# Substitutions in a minibinder against an Hpt domain protein

The starting design is a 70-residue helical minibinder that rests its second and fourth helices against an Hpt domain-containing protein from the Bacteroidota/Chlorobiota group. All structures and binding effects described here are computed, not measured.

Target sequence: MNKNPKILKLIDEERIVSNFNVDGNVDKEFVGEILNVYVTDIPIMIKELETAFENKDAAILKFYAHKLSGNLLNLGCESLVELCRSIETSIKKNDFNPEVSLLIFELKKSITRLVNELFELKEKYPVSRNNQ

Starting design: MNRRELIASFRNPSELQQFERRMRRFIDRLSELSGQEVTEEMFEEALEAASEKGNVTPISIAVQLFRILF

Folding the sequences together gives this model.
Amino acid sequence: MNKNPKILKLIDEERIVSNFNVDGNVDKEFVGEILNVYVTDIPIMIKELETAFENKDAAILKFYAHKLSGNLLNLGCESLVELCRSIETSIKKNDFNPEVSLLIFELKKSITRLVNELFELKEKYPVSRNNQ
Amino acid sequence: MNRRELIASFRNPSELQQFERRMRRFIDRLSELSGQEVTEEMFEEALEAASEKGNVTPISIAVQLFRILF
Repeated sequence: MNKNPKILKLIDEERIVSNFNVDGNVDKEFVGEILNVYVTDIPIMIKELETAFENKDAAILKFYAHKLSGNLLNLGCESLVELCRSIETSIKKNDFNPEVSLLIFELKKSITRLVNELFELKEKYPVSRNNQ
Repeated sequence: MNRRELIASFRNPSELQQFERRMRRFIDRLSELSGQEVTEEMFEEALEAASEKGNVTPISIAVQLFRILF
């Protein structure tokens, strides 16, 4: 894969490695397993957030926006963290206006890019078959 | 699998001790990162989930704890 290294990344590899090191040592297999979880779970979270918006369920919507923001922070995705927090703030007043829908649409588009970046990063953190 | 069964599965006290040290390091880091205390109930849930996948190691348990905490 021949990528231009000057394209802005959503994730911060150094932040991820720092967040998931254990006792000052990088466990590459653990990082790889965490990336596998994120590739699976982040798309589920955005789908649940969308469903909560369609159902006008403020409690569930806030829950998934908050959950996403915490996980995005672990990945160093500061711009997406801000987007999730904007969604949370807008829902505090139980206001399901078109502006919230636009924020969710923007978030969903960015999540597609994020997942592609996670797949690329996983190549550097292969999971071994034996982890004693 | 529960915690008692896990402990009993080790034939060598040294290997159990190594497992416990590595497991403690993961638990401490995940607790710090999430801001939550890892309870015995969370650990048992994570252990059962890892056991269902057929691979019980400190990393596989830590991954399941991560899913519970995040």

On binder helix 2, R22 and R25 form salt bridges with target D27 and D23, while F26, R29 and L33 meet the target's S18–V22 stretch. On helix 4, I59, A62 and V63 surround target F30, F66 covers a hydrophobic patch, and R67 pairs with target D41. The backbone of the terminal F70 hydrogen-bonds to target K67 and N71.

## R25P and I59R

The R25P/I59R mutant is predicted to bind about as well as the starting design, which remains the current lead. Proline reduces the salt bridge with target D23 to simple packing, while R59 adds bridges to target D27 and E29. Loss and gain may cancel.

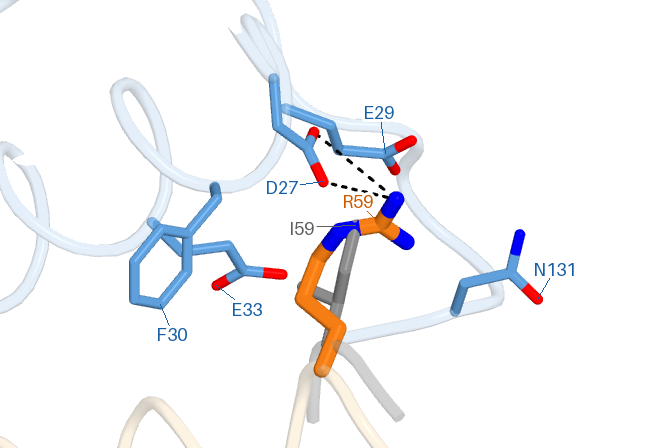
I59R near target D27, E29 and F30, with the old side chain gray, the new one orange and target residues blue. Here and below, any dashes link polar atoms that lie close in one sampled model; some don't hold up in repeat predictions, and the text doesn't count them.

## F26N and F70I

With F26N and F70I, the modelled interface deteriorates. The small, polar N26 keeps target F30 but loses V22. I70 retains the backbone hydrogen bonds and adds packing on target V37, D41, M45 and N71, apparently without compensating for losses elsewhere, including binder R25's salt bridge.

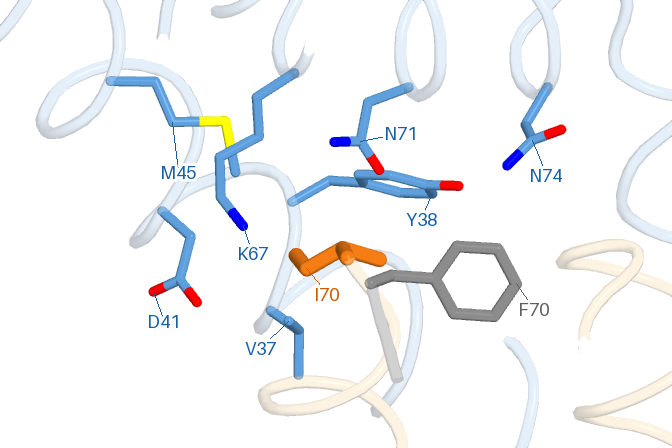
F70I beside target V37, D41, M45 and N71.

## R25P and R29Q

The R25P/R29Q mutant comes out ahead in the prediction and becomes the current lead. P25 exchanges a salt bridge for packing on target loop residues V22 and D23. Q29 keeps the hydrogen bond to the target backbone at N19, loses that at S18, and settles against N21. Shorter, neutral side chains may suit this loop, although neither substitution is tested alone.

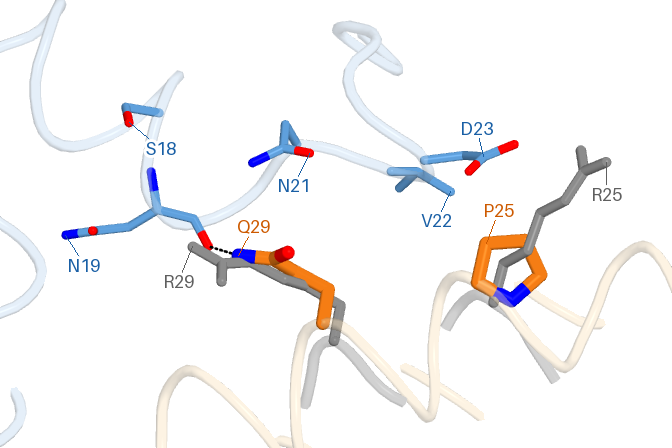
R25P and R29Q along target N19, N21, V22 and D23.

## Q29H and N55Q

Combining Q29H with N55Q gives a mutant far inferior by the score. H29 still bonds to the target's N19 backbone but shifts from target N21 to V22, which binder P25 no longer touches. The ring may displace the proline. In a binder loop, Q55 loses faint contacts with target N130 and N131.

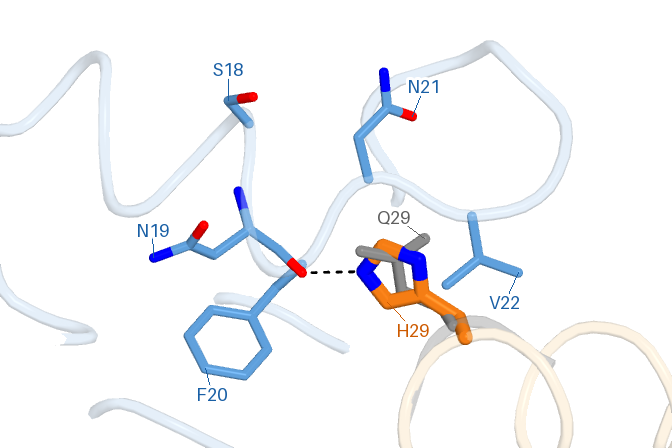
Q29H beside target N19, N21 and V22.

## R67H and F70L

The R67H/F70L mutant is predicted to bind much worse. Histidine, shorter than arginine and usually neutral, offers target D41 a hydrogen bond in place of a salt bridge. L70 touches target N71 but loses both the backbone hydrogen bonds and the packing on target N74, so either substitution could be costly.

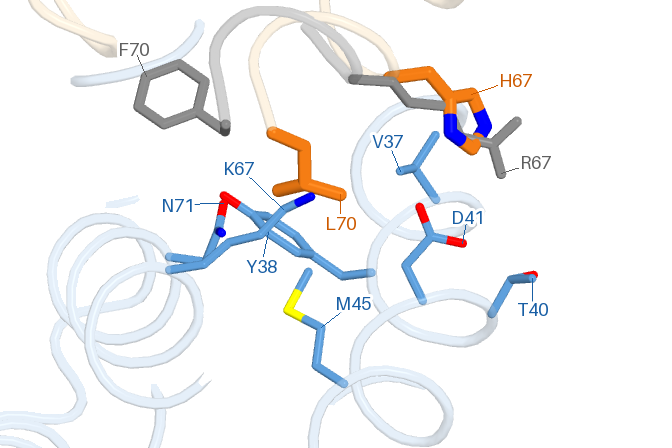
R67H and F70L facing target D41, K67 and N71.

## L30E and I59W

L30E with I59W falls far behind in the prediction. In the current lead, L30 grazes target F30, and I59 lies against target E29 and F30. The mutant cannot be placed reliably, so contacts offer no explanation, though an acid and a bulky ring might both fit poorly here.

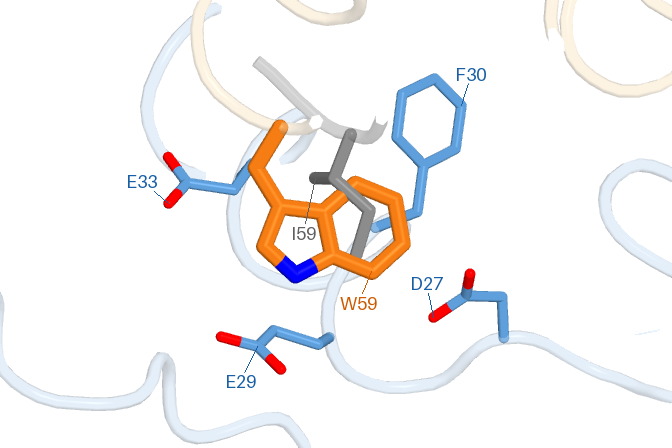
I59W with target D27, E29, F30 and E33.

## P25F and F26I

When P25F accompanies F26I, the modelled interface deteriorates severely. F25 keeps target V22 but loses D23, and I26 has no lasting hold on the target, where phenylalanine covers V22 and F30. Binder Q29 also leaves target N21. A ring at position 25 apparently cannot stand in for one at 26, even with binder R22 gaining a salt bridge to target D27.

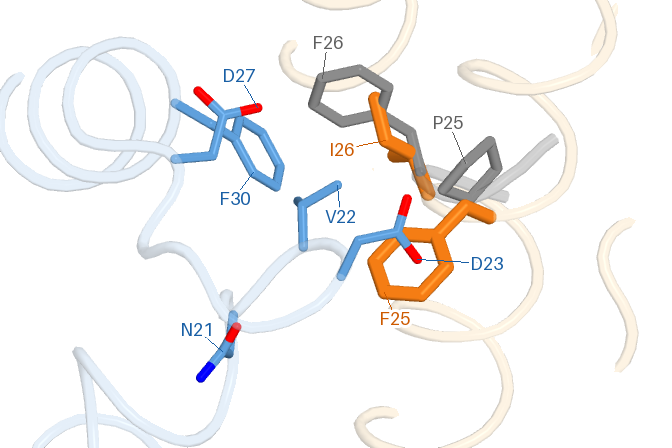
P25F and F26I near target V22, D23, D27 and F30.

## Q29T and R67Y

By the score, the Q29T/R67Y mutant is greatly inferior. It replaces the glutamine bonded to target N19 and removes the charge paired with target D41. No dependable binding arrangement emerges, leaving the new contacts unknown.

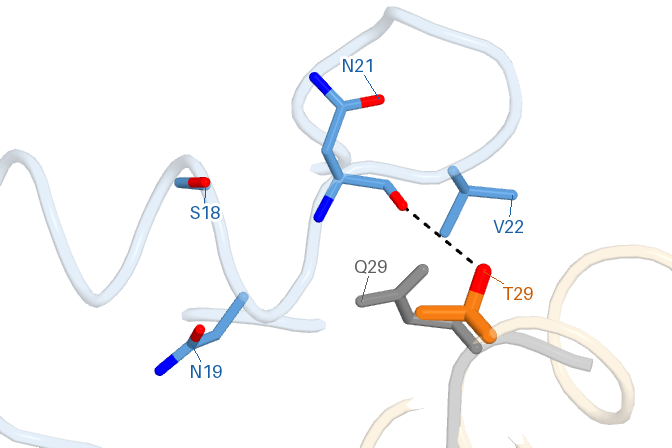
Q29T with target S18, N19, N21 and V22.

## F66Y and R67Y

Under F66Y and R67Y, the modelled interface deteriorates. Y66 preserves the packing on target F20, I34, V37 and Y38 and adds hydrogen bonds to target Y38, N71 and N74. Y67 touches target D41 without a salt bridge. The lost charge pair, or the cost of burying a hydroxyl, may outweigh the new bonds.

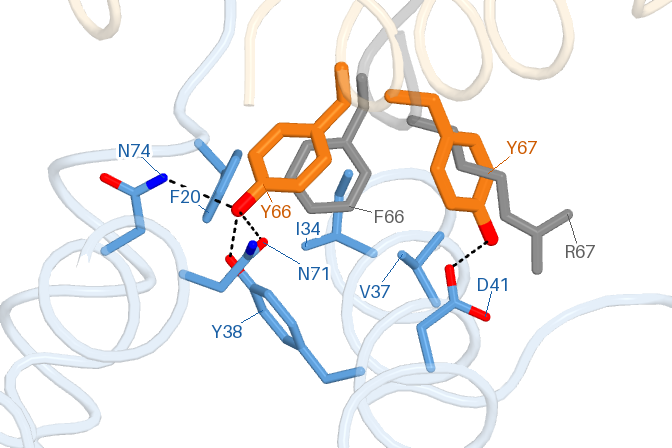
F66Y and R67Y against target F20, Y38, D41 and N71.

## F26L and F70L

The F26L/F70L mutant comes out far behind in the prediction. L26 loses target V22, and L70 keeps only its backbone bond to target N71. Binder I59 and V63 also leave target F30, suggesting that removing the rings disturbs the wider fit.

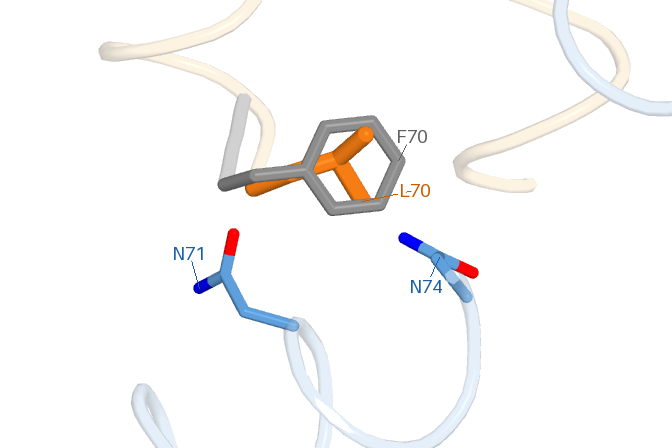
F70L beside target N71 and N74.

## F26Y and I59R

F26Y with I59R is about level by the score, and the current lead stands. Y26 preserves ring packing on target V22 and F30 and hydrogen-bonds to target D27, while R59 bridges to target D27 and E29. The contacts do not explain why these additions bring no gain.

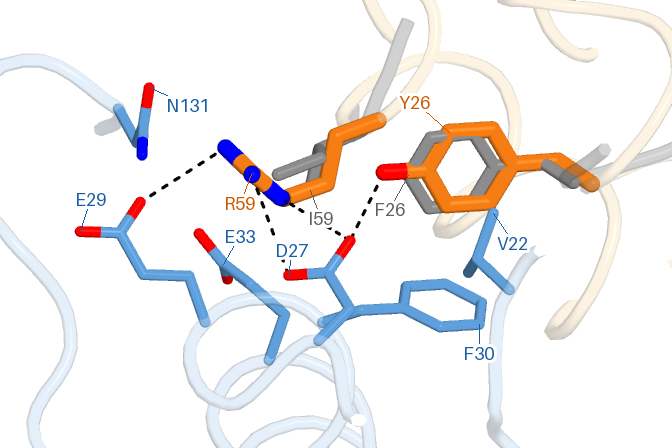
F26Y and I59R around target V22, D27, E29 and F30.

## F26V and F70Y

F26V with F70Y is predicted to bind much worse. V26 still reaches target V22 and F30, presumably covering less surface. Y70 gains a hydrogen bond to target N74 but loses its backbone bond to target N71. Binder Q29, L33 and V63 each shed a contact, which may reflect a shifted fit.

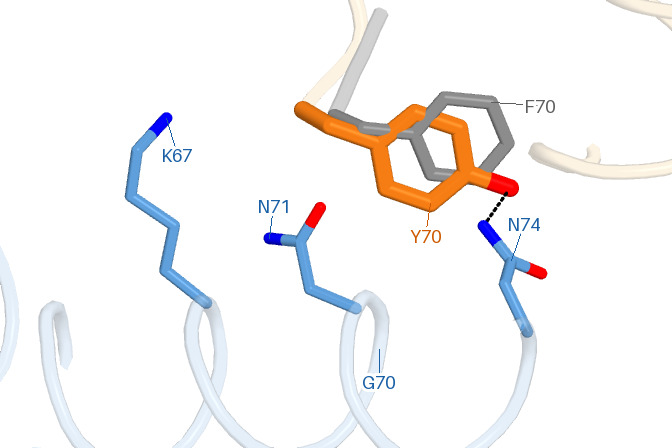
F70Y near target K67, G70, N71 and N74.

## P25H and V63K

With P25H and V63K, the modelled interface deteriorates sharply. H25 loses target D23, and neighbouring F26 loses target V22. K63 forms a salt bridge with target E33 but gives up target F30, possibly a poor exchange for hydrophobic packing.

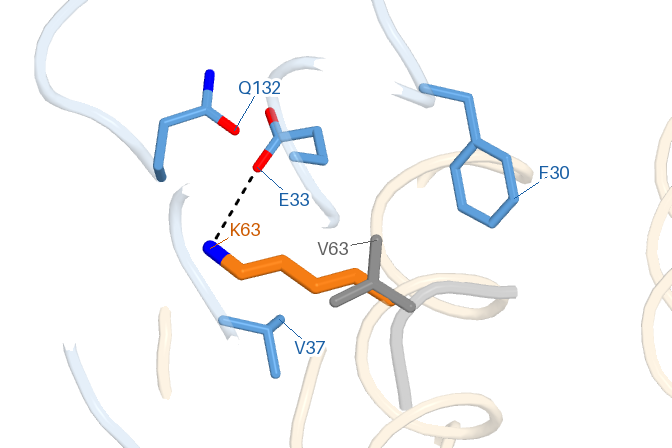
V63K among target F30, E33 and V37.

## R3L and I59R

The R3L/I59R mutant is predicted to bind better and becomes the current lead. Arginine's long side chain preserves packing on target E29 and F30 while its charge pairs with target D27 and E29. Binder Q29 also gains a hydrogen bond to target N21. Position 3, on helix 1, makes no persistent target contact before or after. Because I59R brings no gain in its earlier pairings, it cannot take sole credit.

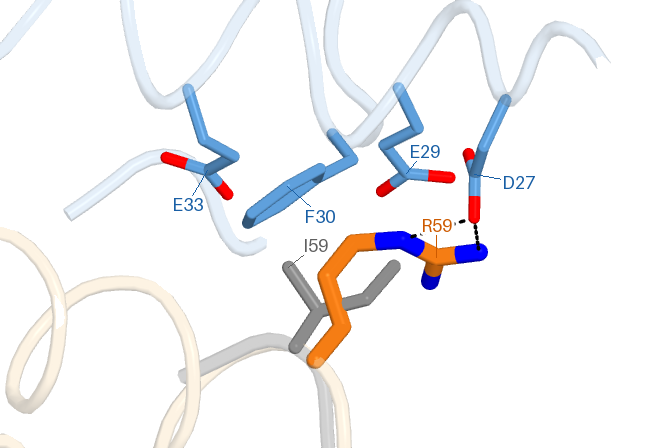
I59R facing target D27, E29, F30 and E33.

## L33W and F66V

L33W with F66V is far inferior to the new lead by the score. W33 extends to target I34, Y38 and N74, but V66 retains only I34 of its target patch. Binder P25, F26 and Q29 all lose contacts, suggesting that bulk on helix 2 does not replace the ring on helix 4.

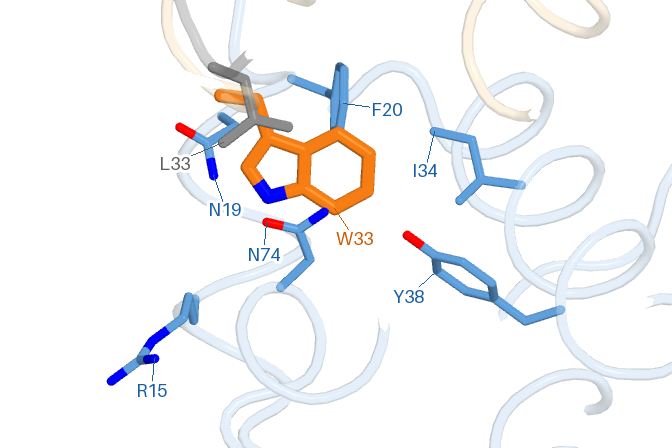
L33W among target N19, F20, I34, Y38 and N74.

## L33Y and F66Y

The L33Y/F66Y mutant lands far behind in the prediction. Y33 loses target F20, while Y66 hydrogen-bonds to target Y38 but loses target V37. Binder P25, F26 and Q29 again shed contacts. Larger, more polar side chains may fit this hydrophobic region poorly.

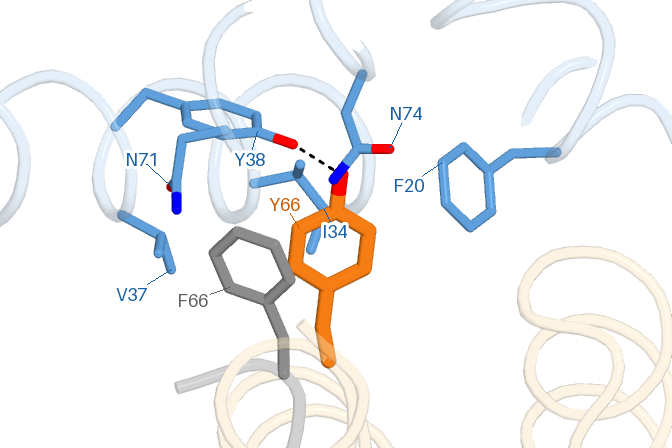
F66Y against target F20, I34, V37 and Y38.

## The design with R3L, R25P, R29Q and I59R

The best design overall carries R3L, R25P, R29Q and I59R. It is predicted to bind better than the starting design, and its interface is modelled with confidence.

Final design: MNLRELIASFRNPSELQQFERRMRPFIDQLSELSGQEVTEEMFEEALEAASEKGNVTPRSIAVQLFRILF

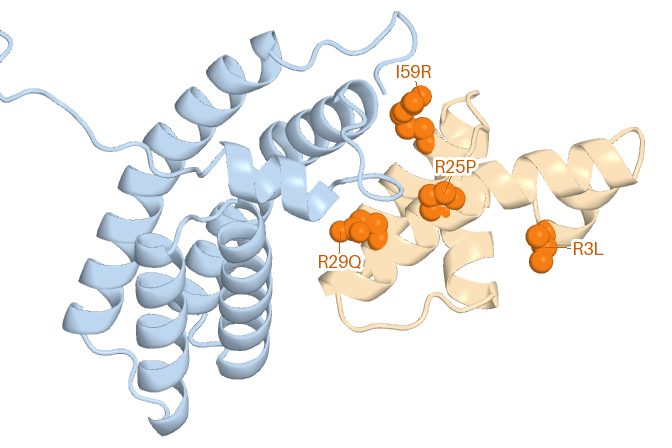
The final complex, with the target pale blue, the binder pale orange and the substituted side chains as orange spheres.

The predictions favor a hydrophobic centre: binder F26 on target V22 and F30, L33 on target F20, compact A62 and V63 on target F30, and F66 across target F20, I34, V37 and Y38. Around it, they favor arginines at binder positions 59 and 67 opposite the target's acids, P25 and Q29 along its N19–D23 stretch, and F70 with its backbone bonded to target K67 and N71.

Since substitutions come in pairs, individual preferences remain inferences. Binder position 26 appears to need an aromatic ring, with tyrosine tolerated. The predictions disfavor bulky rings at binder position 33, a charge at 63, loss of the charge at 67, and replacement of F66 or F70, even when the change adds hydrogen bonds.